Side-chain swaps in a minibinder against acetate CoA-transferase YdiF

The target was acetate CoA-transferase YdiF from Eubacteriales, possibly a single domain of it: MQKICFDELLSIENIIARRAAMELTEESAVRMNVFQIDSYGNVNIKTDKERIQEPDVLLKHAAKAGKAVFTATFTSGLHPGEEPIYEIGEGHIKVLKEGNLRRFVGQVDSISFNGRILLEQGGQIIYVTERCVFELTGEGLLLTEIAPGADIQKDILDQMEFTPLFSENLKQMPTHIFKEN

The starting design was a 75-residue minibinder: MSKEERFLKLQVKLAKLRKRFKGSPDKKVKKLVGKGSDLVKRLMDGDFKDEKEEEELEKELEKTIKELEKIAEKQ

The two are predicted to dock like this:
């Protein structure tokens, strides 16, 4: 996990880290940055990761903690310079230019963690991005929070290869994480 | 319910309706979906003069969504 270096600077990484920290206590969650997330709640950490040890270790740690928090940028770029461009500040985020690499895919290329195993054990799985937050349920990924200023259709739904479930209590992500300290 | 939460719910309703009517040849449906999308864009962009106009746009969006829901119930 990359440490936050600039508390007073607004960046995508700082926003994600601030929101993820709200789900963590020192001993109650596994936090991991991921490359892909799919409609079943599976995550792919890296396409070239050694699979034999990593899935078992991650699942064992998450099962002990009872909760997993996965972080990702919502989209990215296939090549340098193709990443999304944002306007961030004053409690909101706007996507000025969209990236061309999707992270929310119909099916991940490789399963690093099967969230349904943790869910069946009574655990909780949360997915945190700069645009929205999901929770894994028996029915699929549940959209629970939207970043202030994000367009649900354009910035979230159009950028996913599947349709999430929508929380009946859908709310905005806390505006303070979109402000400088 | 806050104004922001109300607008989020309207956006979700429109998104579900857009998916429901994907590929529909119905001219009335296409016009209503397009109108709803334009209203959301205006509200997101702050393309209004004052709170009165903002409220008028929100009411028109609600009306548009209700019309689409009514069509969906008949099918």
């Amino acid at each position: 996990m990359q440490k936050i270096c600039f508390d007073e600077l607004l960046s995508i990484e700082n926003i994600i880290a601030r929101r993820a920290a709200m789900e963590l206590t020192e001993e109650s969650a596994v936090r991991m940055n991921v490359f892909q997330i799919d409609s079943y709640g599976n995550v792919n950490i890296k396409t070239d990761k050694e699979r034999i040890q990593e899935p078992d270790v991650l699942l064992k740690h998450a099962a002990k903690a009872g909760k997993a928090v996965f972080t990702a940028t919502f989209t990215s770029g296939l090549h340098p310079g193709e990443e999304p461009i944002y306007e961030i500040g004053e409690g909101h985020i706007k996507v000025l230019k969209e990236g061309n690499l999707r992270r929310f895919v119909g099916q991940v290329d490789s399963i690093s963690f099967n969230g349904r195993i943790l869910l069946e054990q009574g655990g909780q799985i949360i997915y945190v991005t700069e645009r929205c937050v999901f929770e894994l349920t028996g029915e699929g990924l549940l959209l629970t929070e939207i970043a202030p200023g994000a367009d649900i259709q354009k910035d979230i739904l159009d950028q996913m290869e599947f349709t999430p479930l929508f929380s009946e209590n859908l709310k905005q992500m806390p505006t303070h994480i979109f402000k400088e300290n | 319910m806050s104004k922001e939460e109300r607008f989020l719910k309207l956006q979700v309703k429109l998104a579900k309706l857009r998916k429901r009517f994907k590929g529909s040849p119905d001219k009335k449906v296409k016009k209503l979906v397009g109108k709803g999308s334009d209203l959301v864009k205006r509200l997101m962009d702050g393309d209004f003069k004052d709170e009165k106009e903002e409220e008028e746009l929100e009411k028109e969006l609600e009306k548009t969504i209700k019309e689409l829901e009514k069509i969906a119930e008949k099918q």

The site lay mostly near the target's C-terminus, where the nonpolar I146, I152 and F166 sat among polar side chains and loop backbone. The binder's first helix supplied most of the contacts, and its second lay near the target's G149, D151 and K94. All structures and effects described here came from computer prediction, not from measurement. Each step made one or two swaps in the binder and was compared with the parent sequence, meaning the best design up to that point.

The first step swapped V to Y at position 12, where the valine rested against the target's F166. The modelled interaction got much weaker, and the binder had no reliable placement. Tyrosine's ring was probably too large for the space beside F166, so the parent sequence kept its valine.

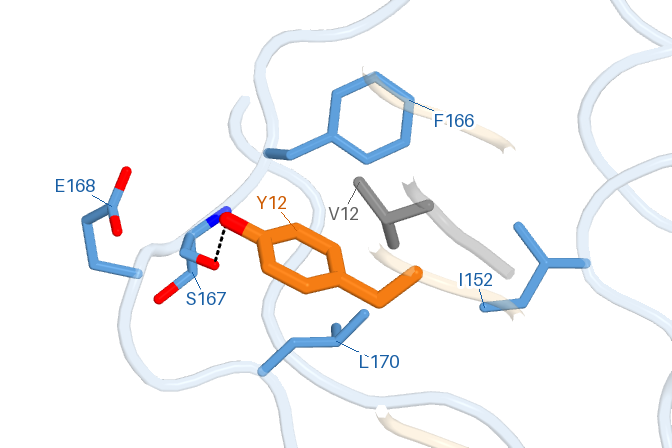
V to Y at position 12 near the target's I152, F166 and L170, with the old side chain gray, the new one orange and target residues blue. Only one of the repeated predictions is pictured each time, with dashes for its possible hydrogen bonds; the description keeps to bonds found in a majority of the models.

Next came Q to E at position 11. The glutamine lay against the target's I152 and hydrogen-bonded to its backbone. This swap was predicted to weaken binding greatly and was dropped. No dependable bound structure emerged. Glutamate has nearly the same shape, but it cannot donate a hydrogen bond, and it may have brought an unwelcome negative charge near the target's D151.

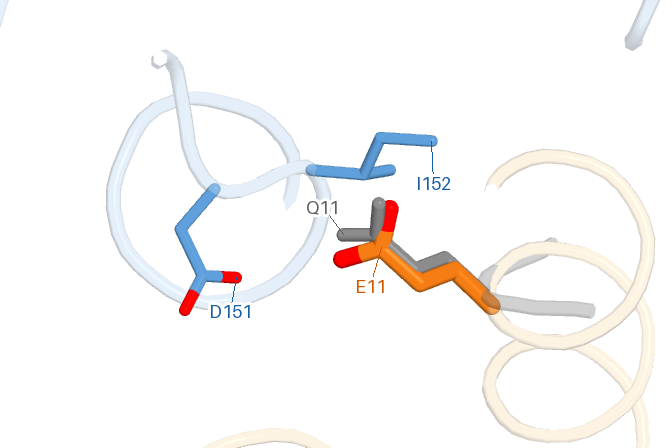
Q to E at position 11, with the target's D151 and I152.

The third step combined K to N at position 9 with Q to A at position 11. The lysine only grazed the target's E168, while the glutamine held the backbone bond to I152. Predicted binding fell sharply, leaving the binder's position uncertain, and neither swap was kept. Alanine could not make glutamine's bond, a plausible cause, though the effects of the two swaps could not be separated.

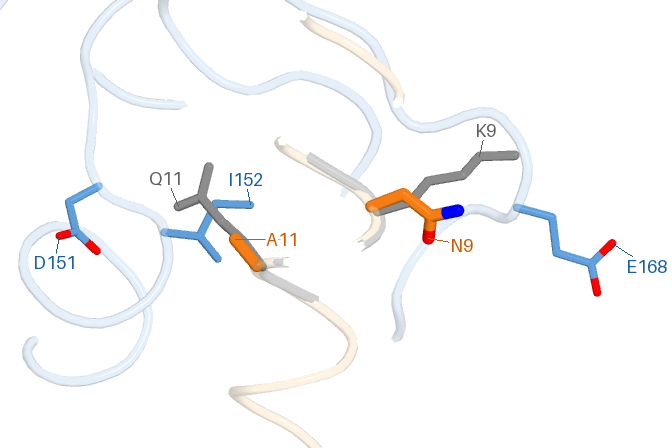
Q to A at position 11 and K to N at position 9, overlaid on the parent's pose, with the target's D151, I152 and E168.

Another pair followed, A to L at position 15 and K to I at position 19. The alanine brushed the target's Q153 and L157, and the lysine leaned on and hydrogen-bonded to its T163. Together the swaps made the modelled interaction far weaker and were discarded. With no trustworthy model of the complex, crowding by leucine and loss of the lysine's bond both remained possible explanations.

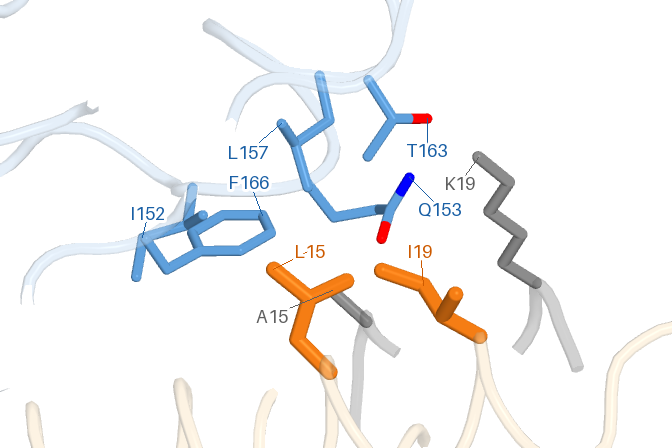
A to L at position 15 and K to I at position 19, with the target's I152, Q153, L157, T163 and F166.

Step five swapped K to R at position 9, where the lysine made only glancing contact with the target's E168. The modelled interaction got stronger, and this variant became the parent sequence. The arginine hydrogen-bonded to the backbone of E168. Its longer reach and broad guanidinium group may have helped it engage that loop.

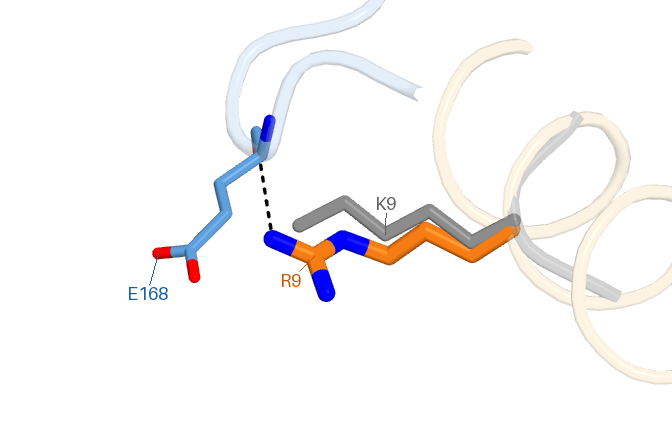
K to R at position 9, with the target's E168.

At position 18, where arginine lay against the target's Q153, the next swap was R to D. It was predicted to weaken binding severely, so the arginine stayed. The binder no longer docked convincingly. Aspartate was probably too short to reach Q153, and it also reversed the charge facing an area that included the target's acidic D151.

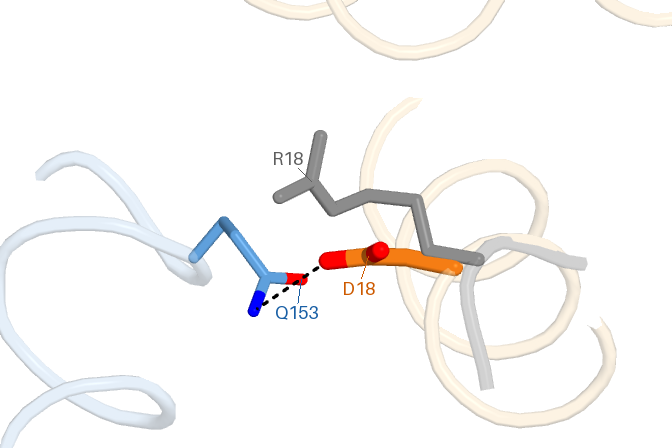
R to D at position 18, with the target's Q153.

Step seven tried R to Y at position 9, replacing the arginine that bonded to the backbone of the target's E168. Predicted binding was essentially unchanged, and the parent sequence stood. The tyrosine made no consistent contact with the target, which suggested that the arginine's hydrogen bond was dispensable.

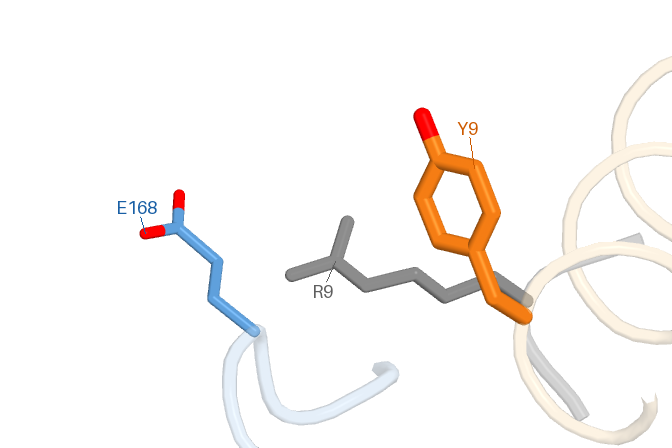
R to Y at position 9, with the target's E168.

On the binder's second helix, D to W at position 45 replaced an aspartate that formed a salt bridge with the target's K94. A much weaker modelled interaction ruled the swap out. The complex could not be modelled with confidence. Tryptophan removed the charge pairing and added a bulky ring system, and either change could have been responsible.

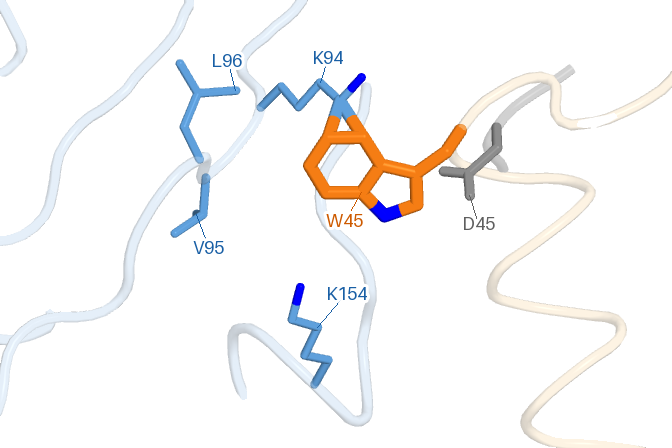
D to W at position 45, with the target's K94, V95, L96 and K154.

The ninth step was Q to W at position 11, the residue that touched the target's I152 and bonded to its backbone. Binding was predicted to be far weaker, with no settled docking arrangement, and glutamine was retained. Tryptophan can donate a hydrogen bond, but its large, rigid rings probably could not present the donor where the slender glutamine had.

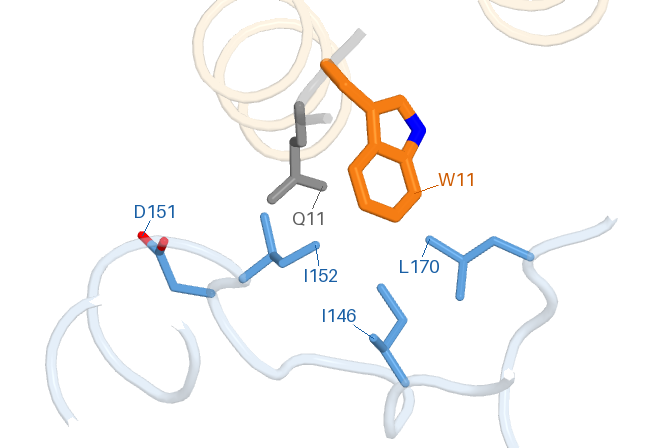
Q to W at position 11, with the target's I146, D151, I152 and L170.

Step ten paired L to I at position 8 with M to N at position 44. In the parent sequence, the leucine nestled against the target's I146, L170 and K171, and the methionine covered its G149, A150 and D151. The pair was predicted to strengthen binding, and both swaps were carried forward. The isoleucine touched L170, K171 and Q172 but not I146, while the asparagine only skimmed the target's K94 and the methionine's former partners. These contacts offered no clear reason for the gain, and this step alone could not assign it to either swap.

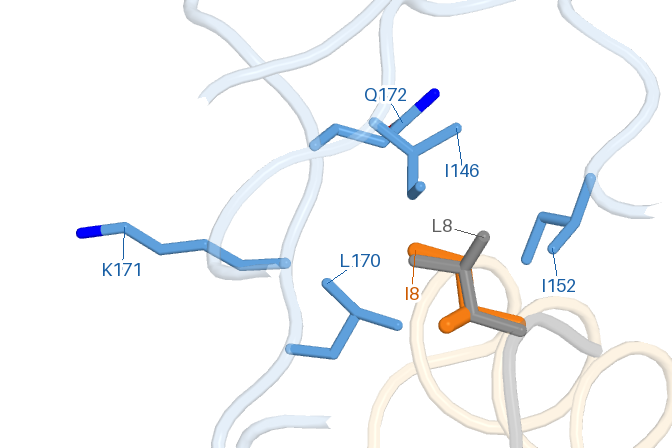
L to I at position 8, with the target's I146, I152, L170, K171 and Q172.

Then I to L at position 8 restored the original residue in place of the isoleucine lying against the target's L170, K171 and Q172. The modelled interaction got stronger again, giving a new parent sequence. Leucine kept those partners and regained I146, perhaps because it branches farther from the backbone and reaches deeper. This design differed from the step-five parent only by the binder's N44, so the gain in step ten could now be credited to that swap. A small polar residue may suit the target's G149 to D151 loop better than methionine, although the contacts did not show why.

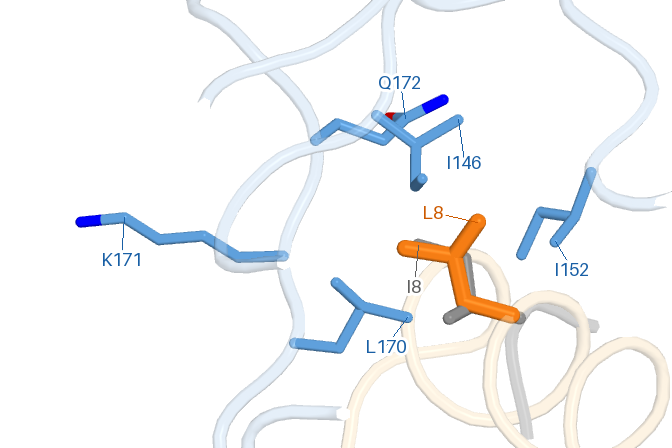
I to L at position 8, with the target's I146, I152, L170, K171 and Q172.

Step twelve swapped R to L at position 9, where arginine still bonded to the backbone of the target's E168. This was predicted to weaken binding and was not adopted. Leucine found no lasting partner on the target. Tyrosine had lost the same bond at no evident cost, so a wholly nonpolar side chain may simply have been a poor match for this polar edge.

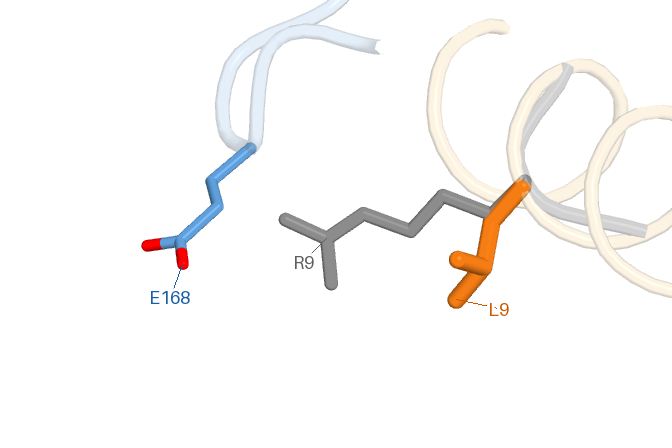
R to L at position 9, with the target's E168.

The following swap was R to E at position 18, the arginine resting on the target's Q153. The modelled interaction got weaker, and the parent sequence was left as it was. Glutamate still reached Q153, and the binder's N44 came to rest on the target's G149. The loss was smaller than with aspartate, though measured against a different parent in the models. Together, the two acidic swaps suggested that negative charge was unfavorable here and that a longer side chain softened the penalty.

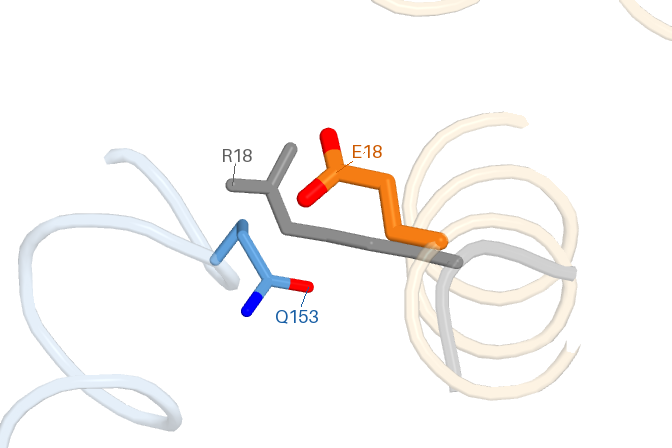
R to E at position 18, with the target's Q153.

In step fourteen, R to K at position 9 put the starting residue back in place of the arginine bonded to the target's E168 backbone. The modelled interaction held about level, so arginine remained. The lysine once more made only slight contact with E168. Arginine's earlier advantage was not evident in this background, a further sign that its hydrogen bond was optional.

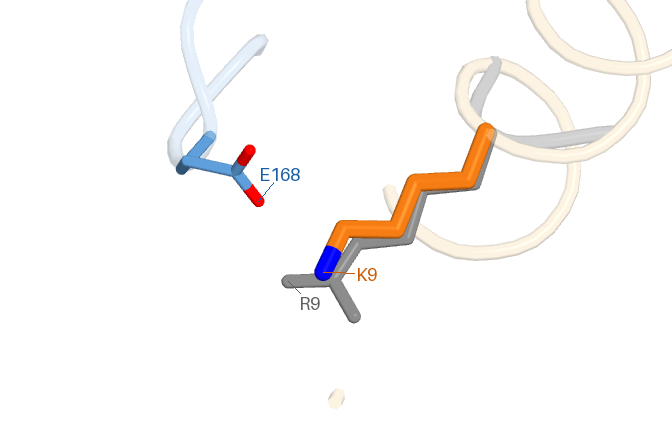
R to K at position 9, with the target's E168.

Q to L at position 11 came next, replacing the glutamine that lay on the target's I152 and bonded to its backbone. Predicted binding dropped steeply, and the swap was set aside. No credible bound arrangement was found. Leucine might seem a natural neighbor for an isoleucine, but its side chain cannot hydrogen-bond, and nonpolar contact apparently did not make up for that.

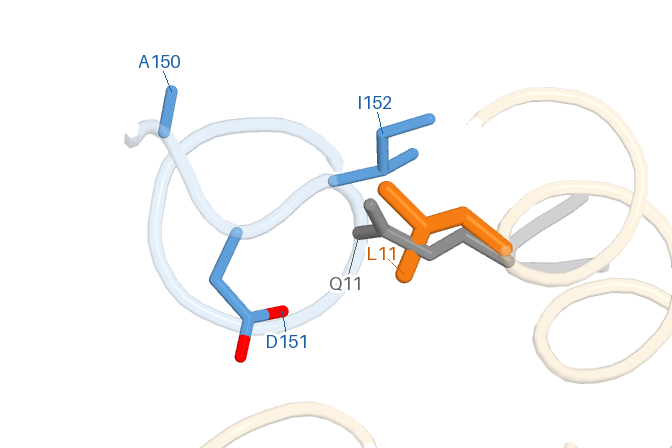
Q to L at position 11, overlaid on the parent's pose, with the target's A150, D151 and I152.

Step sixteen swapped A to Y at position 15, where alanine lightly touched the target's Q153 and L157. The modelled interaction got far weaker, and alanine was kept. Yet the tyrosine pressed against the target's Q153, L157, T163 and F166 and hydrogen-bonded to T163, while the binder's R18 gained a hydrogen bond to Q153. The added contacts did not explain the loss. Bulk here may have disturbed the seating of the helix, which would also fit the earlier pair that included leucine at this position.

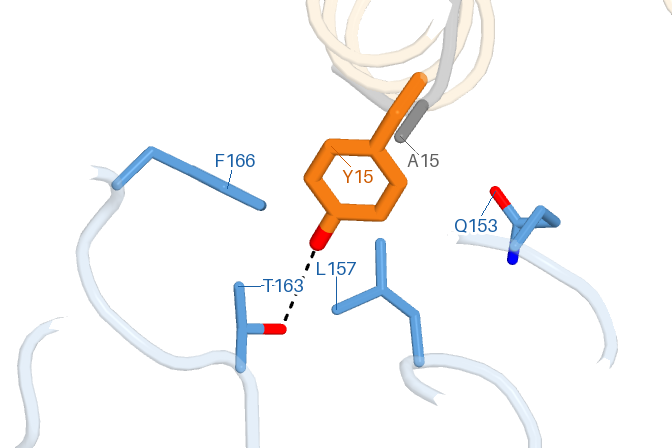
A to Y at position 15, with the target's Q153, L157, T163 and F166.

The next step joined L to V at position 8 with D to K at position 45. The leucine contacted the target's I146, L170, K171 and Q172, and the aspartate paired with its K94. The combination was predicted to weaken binding greatly and was rejected. The binder's placement became unreliable. Valine may have been too short to reach I146, and lysine would be expected to repel K94, but their shares of the loss were unknown.

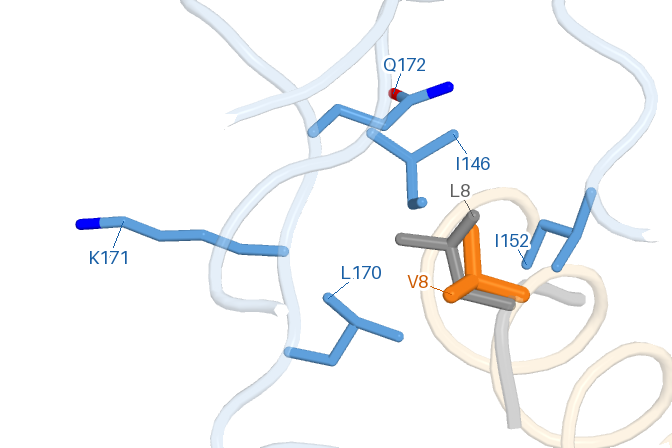
L to V at position 8, with the target's I146, I152, L170, K171 and Q172.

Step eighteen made Q to N at position 11 and K to V at position 19. The glutamine bonded to the backbone of the target's I152, and the lysine to its T163. With both swaps the modelled interaction was much weaker, and the parent sequence stayed. No well-defined complex was predicted. Asparagine carries glutamine's amide on a shorter arm and valine has no side-chain donor, so either bond, or both, may have been lost.

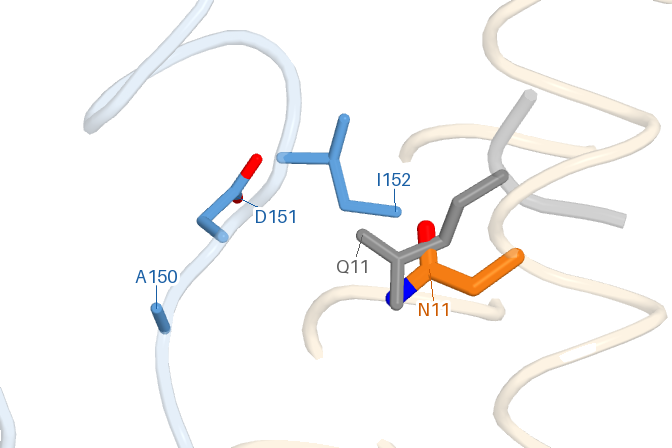
Q to N at position 11, with the target's A150, D151 and I152.

The best design overall was the one from step eleven: MSKEERFLRLQVKLAKLRKRFKGSPDKKVKKLVGKGSDLVKRLNDGDFKDEKEEEELEKELEKTIKELEKIAEKQ

It differed from the start by K to R at position 9 and M to N at position 44. It was predicted to bind far more strongly than the starting design, and its interface was modelled with confidence.

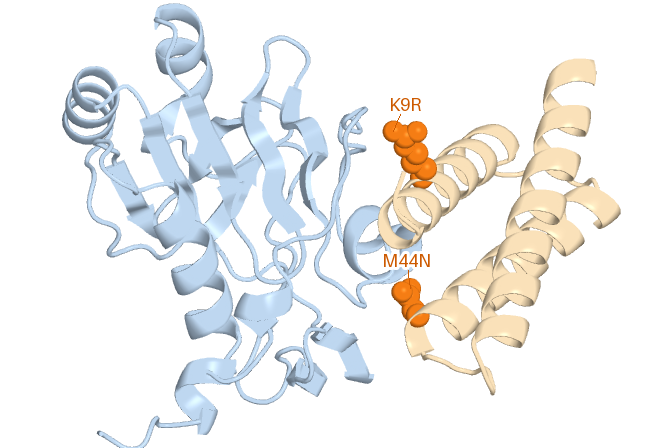
The whole final complex, with the target pale blue, the binder pale orange and the side chains that differ from the start as orange spheres.

For this target, the predictions favored a first helix with closely fitted side chains. They favored glutamine at binder position 11, bonded to the backbone of the target's I152, and every variant that replaced it fared far worse. They preferred leucine to isoleucine at position 8, beside the target's I146 and L170, and small residues at positions 12 and 15, namely valine against F166 and alanine near L157. The binder's E4 and K16 also touched the target, at Q172 and F166, but were never varied.

Around that core, the predictions favored arginine at position 18 against the target's Q153, aspartate at 45 opposite K94, and asparagine over methionine at 44. Lysine at 19 bonded to the target's T163, though it was only ever replaced alongside another swap. Position 9 was more tolerant, with lysine and tyrosine each comparable to arginine in the later steps. The changes the predictions argued against were bulky aromatics at positions 11, 12, 15 and 45, negative charge at 11 and 18, and leucine at 9.